# Side-chain swaps in a minibinder against a Tumebacillus AraC effector-binding domain

The binder covered a surface of helices, strands and loops on an AraC effector-binding domain-containing protein from Tumebacillus. This surface mixed aromatic side chains with polar and charged ones. All structures and binding outcomes were computed, and none was measured.

Target sequence: MMEPKVVTKNSMKLVGIAWSGAYADAKEIPALWIDFVARAEEISERVSPEAFISPCHGRQTEFTCYLTAEVADFTTFPEGMKGITIPAQTYVQITHRGPMTAVEATYTRLYRWIEENGYQPNRAELWLEVYDERYNSAKHDPNRAENEYDIFMPIIEKQG

Starting binder sequence: SYTKEEVKKMADELYEELEKEHEEEMAERKKNGASEEDLEIELQKFPMKLVWVFNAFYFYVVR

Structure prediction before any mutation:
């Protein structure tokens, strides 16, 4: 398991779809990924054809995620898709390695590391999940032990 | 290779399995003396686990 690290990422332009719902309705998300990935070739100016980015935001009773691809510039959006801009900012990055059903431990380690190193999550910003060739559901079973993807938690320094 | 209907069924089955595992884990923690506060923390984490798992658990449609 890779050690978390502090990284700065440049601003990103993302094109895709959004999902919002109760946390218990998260089981709807896999079907949306299928819909989005099937249409991903409609998106012009993609920075990386094998990578997808999922910005996320959790509220008390509702969860929002976006299913997107990064683009170099906004152009005409495919029907039903929209653009979002993620600001340049600092994150703590961790890589999940293992079955997707085991991801809770990775998030727990991420939050603990952030706390122990004098940071806190920047709750005004979206955290990011980045999927690429290390785990592509067209090629890889979600339960495969060698699957990897990156999680970026936006941070600020703790007060006091 | 999966239809949306097949993926929905697989997601429903995974949801039931995660719920069952969660209930078993909570029962085991109680049996091992976990405090009421610790049990409440674990209970609140389950909704987040669902979104983390299902956002990463998708299937590519081929054909």
């Amino acid at each position: 398991m890779m050690e978390p690290k502090v990284v700065t990422k440049n601003s990103m332009k993302l094109v895709g779809i959004a999902w919002s719902g109760a946390y218990a309705d998260a089981k709807e998300i896999p079907a949306l990924w299928i819909d989005f990935v099937a249409r991903a070739e409609e998106i012009s100016e993609r920075v990386s054809p094998e990578a997808f980015i999922s910005p996320c935001h959790g509220r008390q009773t509702e969860f929002t995620c976006y299913l997107t691809a990064e683009v170099a510039d906004f152009t005409t959006f495919p029907e039903g898709m929209k653009g979002i801009t993620i600001p340049a900012q600092t994150y703590v990055q961790i890589t999940h390695r293992g079955p997707m059903t085991a991801v809770e431990a990775t998030y727990t380690r991420l939050y603990r590391w952030i706390e122990e190193n004098g940071y806190q999550p920047n709750r005004a910003e979206l955290w990011l999940e980045v999927y690429d060739e290390r785990y592509n559901s067209a090629k890889h079973d979600p339960n495969r032990a060698e699957n990897e993807y990156d999680i970026f938690m936006p941070i600020i320094e703790k007060q006091g | 290779s999966y239809t949306k209907e097949e993926v929905k069924k697989m997601a429903d089955e995974l949801y039931e399995e995660l719920e069952k595992e969660h209930e078993e884990e909570m029962a085991e923690r109680k049996k091992n003396g976990a405090s009421e506060e610790d049990l409440e923390i674990e209970l609140q984490k389950f909704p987040m686990k669902l979104v983390w798992v299902f956002n990463a658990f998708y299937f590519y449609v081929v054909r």

The 63-residue binder met the target with two helices and a C-terminal loop. Each variant was compared with the reference, meaning the best design up to that point, initially the starting binder. Swapped residues always belong to the binder.

## 1. Val7 to Phe, Ala11 to Trp, Lys49 to Ile, Asn55 to Met

In helix 1, Val7 touched target Pro30 and Ile34, and Ala11 touched target Lys27. In helix 2, Lys49 formed a salt bridge with target Glu104, and Asn55 hydrogen-bonded to target Trp33, Ser54 and Glu129. Bearing these swaps, the binder was predicted to bind far less strongly. No reliable complex emerged. Added bulk or lost polar groups could have been responsible.

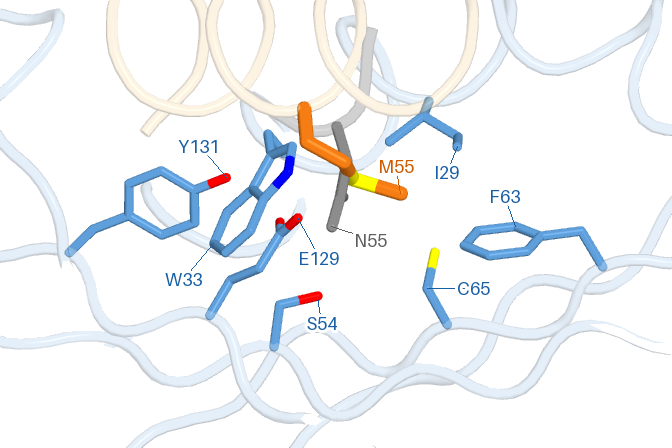
Asn55 to Met, overlaid on the reference pose near target Trp33, Ser54 and Glu129, with the old side chain gray, the new one orange and target residues blue. Dashes in these pictures mark polar contacts in a single prediction; the discussion ignores those that don't recur across predictions.

## 2. Asn55 to Gln

Besides making its hydrogen bonds, Asn55 lay against target Ile29. According to the prediction, the variant bound about as well as the reference, and it was not adopted. Gln55 kept side-chain bonds to target Ser54 and Glu129 but held Trp33 only through the backbone. The longer amide apparently served a similar role.

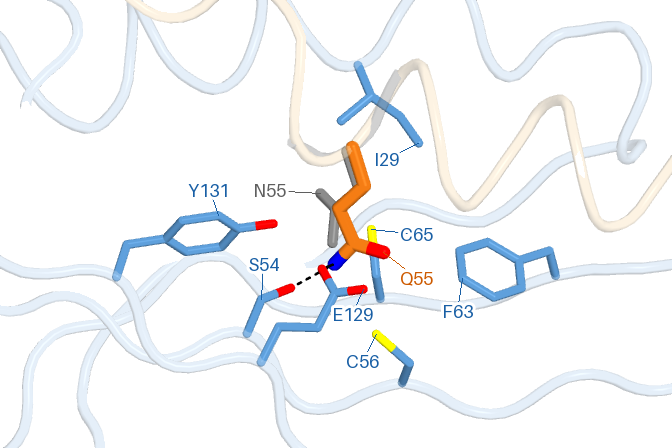
Asn55 to Gln with target Ile29, Ser54 and Glu129.

## 3. Met48 to Trp

Met48, in helix 2, rested against target Tyr23 and Trp127. The variant's predicted affinity decreased, so Met stayed. Trp48 kept both partners and reached target Gly58, but binder Val53 lost target Thr101. The rigid ring may have shifted the helix where flexible Met had fitted.

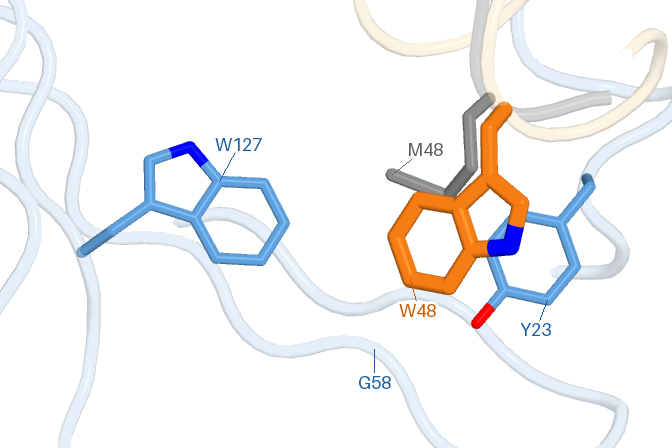
Met48 to Trp with target Tyr23, Gly58 and Trp127.

## 4. Ala11 to Gln

Ala11 sat against target Lys27. In predicted binding, the advantage went to the reference. Gln11 only grazed target Lys27 and Pro30, while binder Lys4 lost its salt bridge to target Asp35 and binder Val7 lost target Pro30. An amide without a bonding partner may have unsettled helix 1.

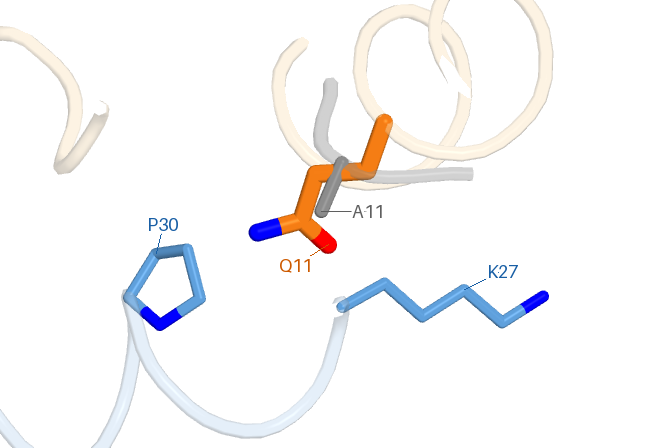
Ala11 to Gln with target Lys27 and Pro30.

## 5. Phe57 to Tyr

Phe57, in the loop, leaned on target Pro142. Given this swap, the variant was expected to surpass the reference in binding, and it became the new reference. Tyr57 kept that contact and added target Thr101. The hydroxyl probably extended the ring's reach, although no new hydrogen bond appeared.

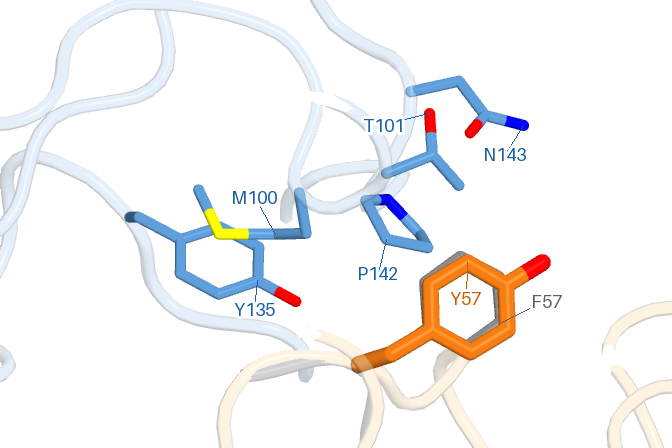
Phe57 to Tyr with target Met100, Thr101 and Pro142.

## 6. Pro47 to Phe, Met48 to Arg, Leu50 to Gln, Phe59 to Glu

Pro47, Met48 and, marginally, Leu50 met target Tyr23 from helix 2, while loop residue Phe59 touched target Pro142. With these swaps, the binder was predicted to bind much more weakly and was set aside. It could not be placed dependably on the target. Replacing nonpolar side chains with charged ones was a plausible cause, though no swap was isolated.

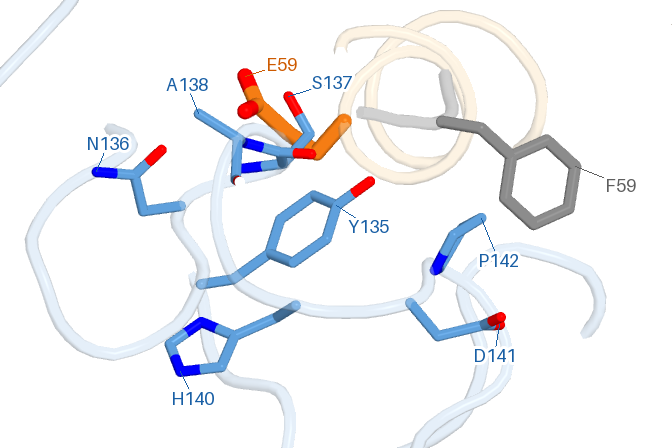
Phe59 to Glu, overlaid on the reference pose near target Ser137, Asp141 and Pro142.

## 7. Pro47 to Gln

Pro47 contacted target Tyr23 from within helix 2. The prediction had this variant binding better than the reference, and Gln47 was carried forward. It still touched target Tyr23. Elsewhere, binder Tyr2 gained a hydrogen bond to target Asp141 and binder Tyr57 reached target Pro30, although binder Asp12 lost its salt bridge to target Lys27. Proline lacks a backbone NH, so its removal may have relaxed the helix.

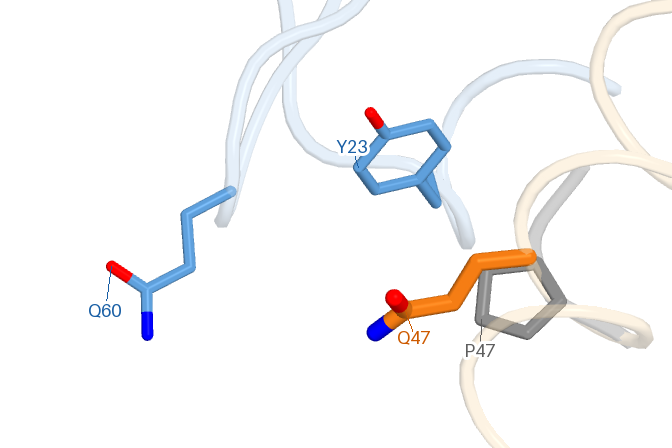
Pro47 to Gln with target Tyr23 and Gln60.

## 8. Lys8 to Arg

Lys8, in helix 1, touched target Ala31. Computed affinity was essentially maintained, and Lys was retained. Arg8 made the same contact, as seemed reasonable for another long, positive side chain with no acidic partner.

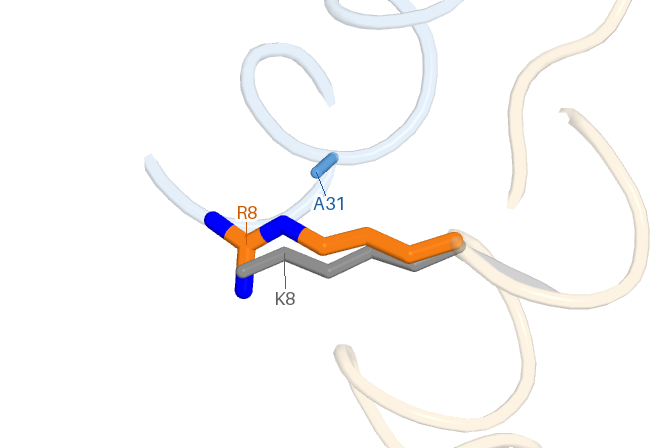
Lys8 to Arg with target Ala31.

## 9. His22 to Phe, Met48 to Gln, Trp52 to Phe, Asn55 to Gln

His22, in helix 1, had no lasting target contact. In helix 2, Met48 met target Tyr23 and Trp127, Trp52 met target Glu104, Tyr107 and Tyr111, and Asn55 now also made a backbone bond to target Tyr131. The predicted comparison favored the reference by a wide margin. Phe22 and Gln48 made no persistent contact, Phe52 kept only target Tyr107, and Gln55 stopped hydrogen-bonding to target Glu129. Since Gln55 alone had been tolerated, reduced packing at 48 and 52 was the likelier cause.

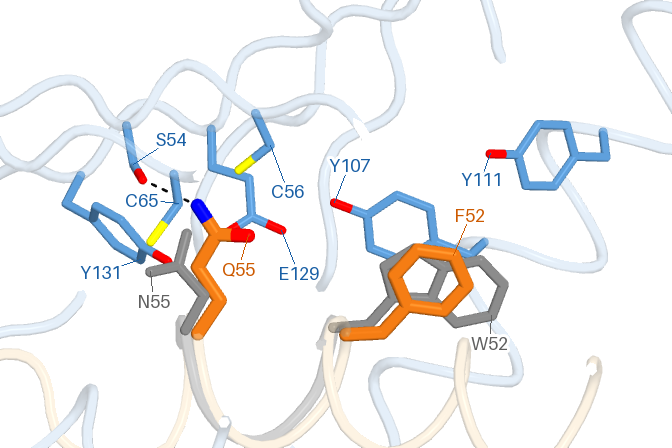
Asn55 to Gln and Trp52 to Phe with target Ser54, Tyr107, Tyr111 and Glu129.

## 10. Leu14 to His, Gln47 to Trp, Leu50 to Val, Tyr58 to His

Leu14, in helix 1, touched target Thr101, Gln47 and Leu50 bordered target Tyr23, and loop residue Tyr58 lay against target Trp33, Tyr131 and Ser137. This variant was expected to fall far short of the reference in binding and was dropped. His14 gained a hydrogen bond to target Glu104, Trp47 added target Ala24, Val50 remained peripheral, and His58 kept aromatic neighbors. Binder Lys8, Tyr15 and Tyr57 lost contacts, but these changes did not clearly explain so large a decline.

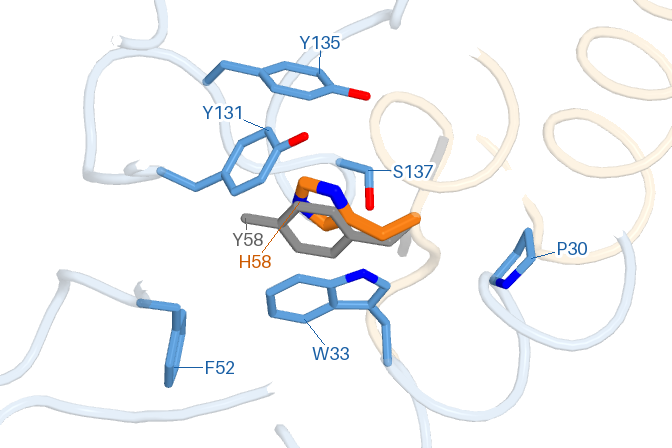
Tyr58 to His with target Trp33, Tyr131, Tyr135 and Ser137.

## 11. Asn55 to Gln

In the reference carrying Gln47 and Tyr57, Asn55 bonded to target Trp33, Ser54, Glu129 and Tyr131. Bearing Gln instead, the binder showed about the same modelled binding strength, and Asn stayed. Gln55 gave up the side-chain bond to target Trp33 but touched target Cys65, perhaps an even trade.

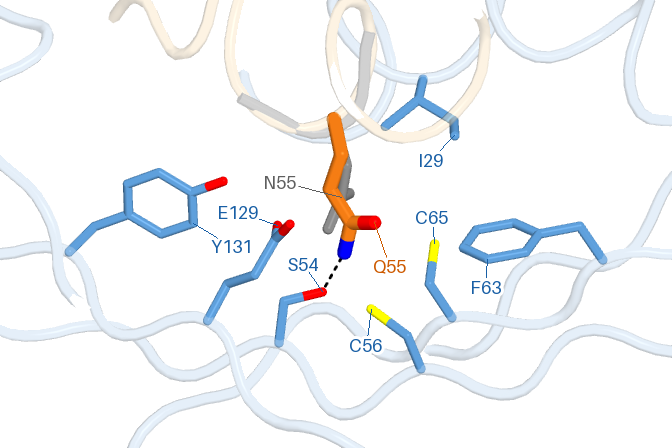
Asn55 to Gln with target Ser54, Cys65 and Glu129.

## 12. Phe54 to Glu

Phe54, in helix 2, covered target Ala26, Lys27 and Pro30. According to the prediction, the variant bound far worse than the reference, which was kept. Glu54 lost target Pro30 and formed no salt bridge with Lys27, and binder Tyr2, Leu14 and Tyr57 also lost contacts. A carboxylate probably could not replace a ring on this largely nonpolar patch.

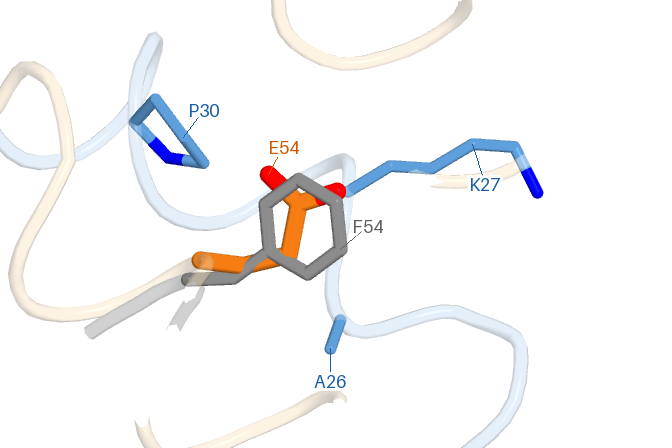
Phe54 to Glu with target Ala26, Lys27 and Pro30.

## 13. Tyr15 to Asn, Glu16 to Asp, Glu40 to Asp, Tyr58 to Phe

Tyr15, in helix 1, touched target Ala24 and Lys27, whereas Glu16 and Glu40 had no regular target partners. Tyr58 met target Trp33, Tyr131 and Ser137. The variant's predicted affinity increased, and all four swaps entered the reference. Asn15 kept only target Lys27, and neither new Asp engaged the target. Phe58 lay among target Trp33, Tyr131 and Tyr135, and binder Asp12 regained its salt bridge to target Lys27. Either the less polar ring at 58 or the extra room at 15 could have helped, but neither was tested alone.

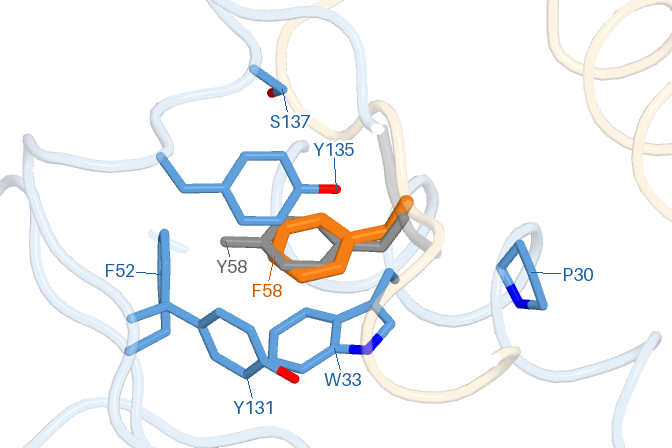
Tyr58 to Phe with target Trp33, Tyr131, Tyr135 and Ser137.

## 14. Val53 to Tyr

Val53, in helix 2, rested on target Thr101. Predicted binding favored the reference over the variant. Tyr53 kept that contact, but binder Leu14 lost target Thr101 and binder Asn55 lost target Cys65. The ring may have crowded its neighbors out of position.

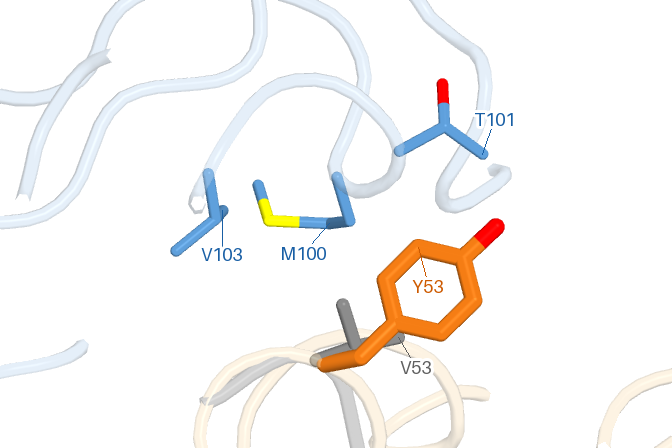
Val53 to Tyr with target Met100, Thr101 and Val103.

## 15. Asn15 to Tyr, Trp52 to Arg, Asn55 to Gln, Phe58 to Tyr

Asn15 touched target Lys27, and Trp52 spanned target Glu104, Tyr107 and Tyr111. Asn55 and Phe58 both engaged target Trp33 and Tyr131. Given these swaps, binding was expected to fall well below that of the reference, and none was kept. Arg52 took over binder Lys49's salt bridge with target Glu104 but lost target Tyr111, and Gln55 made fewer hydrogen bonds. Tyr15 and Tyr58 regained their earlier contacts. Losing the Trp ring probably mattered, although undoing earlier swaps could also have contributed.

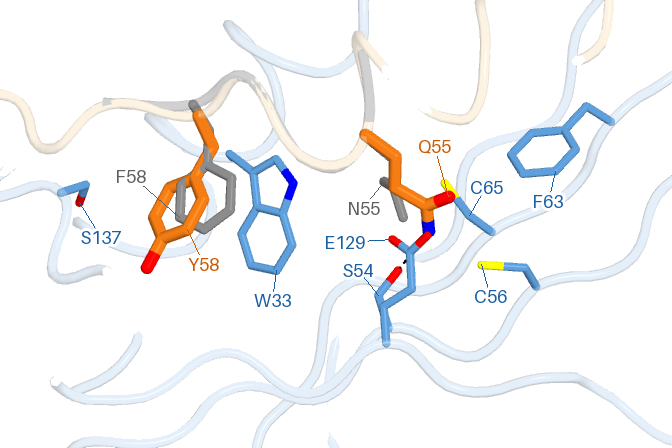
Asn55 to Gln and Phe58 to Tyr with target Trp33, Ser54, Glu129 and Ser137.

## 16. Asn55 to Gln

Asn55 now combined its hydrogen bonds with a contact to target Cys65. With Gln in its place, predicted binding strength was about unchanged, as was the reference. Gln55 kept its side-chain bond to target Glu129, lost those to Trp33 and Ser54, and reached target Phe63. Extra packing may have offset the missing bonds.

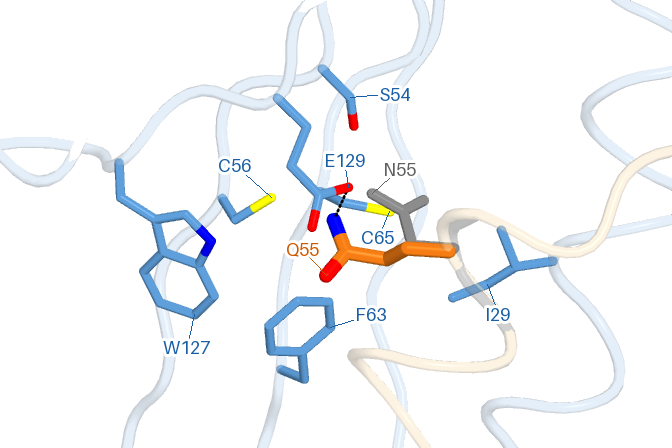
Asn55 to Gln with target Ser54, Phe63, Cys65 and Glu129.

## 17. Ala11 to Phe, Asn15 to Tyr, Phe54 to Glu, Phe58 to Tyr

Ala11, Asn15 and Phe54 clustered around target Lys27, with Ala11 only brushing it, while Phe58 lay against target Trp33, Tyr131 and Tyr135. The prediction put this variant's binding far below the reference's, and it was discarded. No trustworthy bound arrangement was found. Glu54 had been very costly alone and probably contributed again.

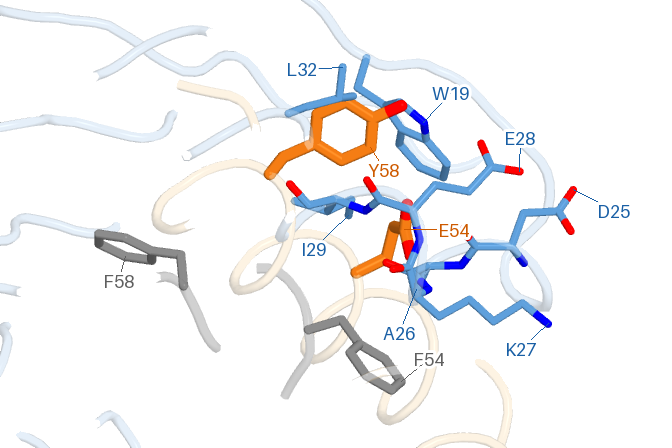
Phe58 to Tyr and Phe54 to Glu, overlaid on the reference pose near target Ala26, Lys27 and Ile29.

## 18. Ala11 to Ile

Ala11 made only faint contact with target Lys27 and Pro30. The variant's computed affinity was roughly maintained, and Ala stayed. Ile11 met both more fully, but binder Lys8 lost target Ala31 and binder Asp12 lost its salt bridge. A medium-sized nonpolar group seemed to fit better than Gln had, with gains and losses cancelling.

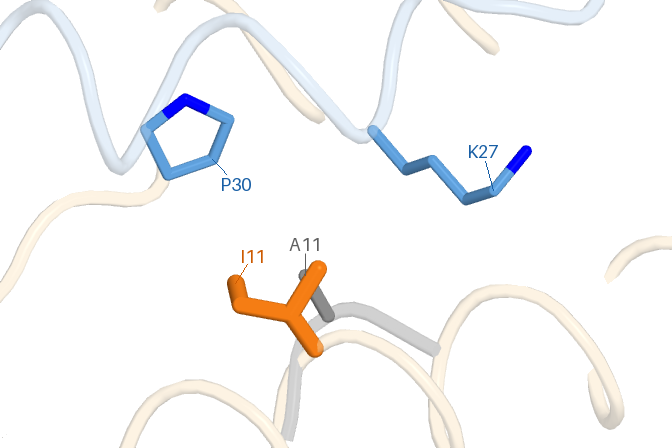
Ala11 to Ile with target Lys27 and Pro30.

## 19. Val53 to His

Val53 lay against target Thr101. In predicted binding, the reference held a large advantage. His53 hydrogen-bonded to the backbone of target Thr101 and reached target Val103, but binder Leu14, Val51 and Asn55 lost contacts. As with Tyr, a ring here appeared to displace its neighbors, and the new bond did not compensate.

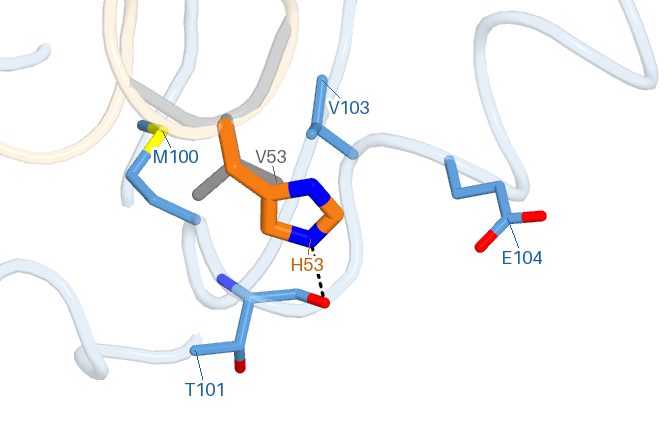
Val53 to His with target Thr101, Val103 and Glu104.

## The best design and what the predictions favored

Variant 13 was the best design overall. It was predicted to bind far better than the starting binder, with a confidently modelled interface. It carried Tyr15 to Asn, Glu16 to Asp, Glu40 to Asp, Pro47 to Gln, Phe57 to Tyr and Tyr58 to Phe.

Final binder sequence: SYTKEEVKKMADELNDELEKEHEEEMAERKKNGASEEDLDIELQKFQMKLVWVFNAYFFYVVR

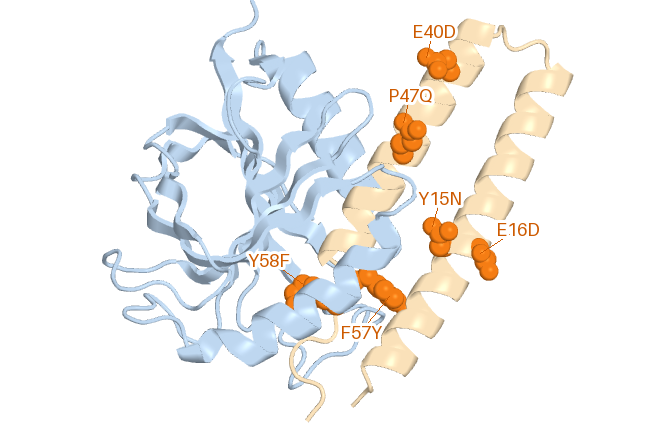
The whole final complex, with the target pale blue, the binder pale orange and side chains that differ from the start as orange spheres.

The predictions favored an interface carried by helix 2 and the following loop. Binder position 54 suited an aromatic ring over target Ala26, Lys27 and Pro30. Position 55 accepted either amide, Asn or Gln, beside target Trp33, Ser54 and Glu129. Flexible Met suited 48, compact Val suited 53, Gln outperformed Pro at 47, and Tyr outperformed Phe at 57. Trp52 against target Tyr107 and Tyr111, and Phe58 among target Trp33, Tyr131 and Tyr135, also appeared favorable, though both positions were varied only in combinations.

Helix 1 took Ala or Ile at 11 and Lys or Arg at 8. Binder Lys4, Asp12 and Lys49 supplied salt bridges to target Asp35, Lys27 and Glu104, respectively. The predictions argued against Glu at 54, Tyr or His at 53, Trp at 48 and Gln at 11, and more generally against swaps that gained a local contact while dislodging their neighbors.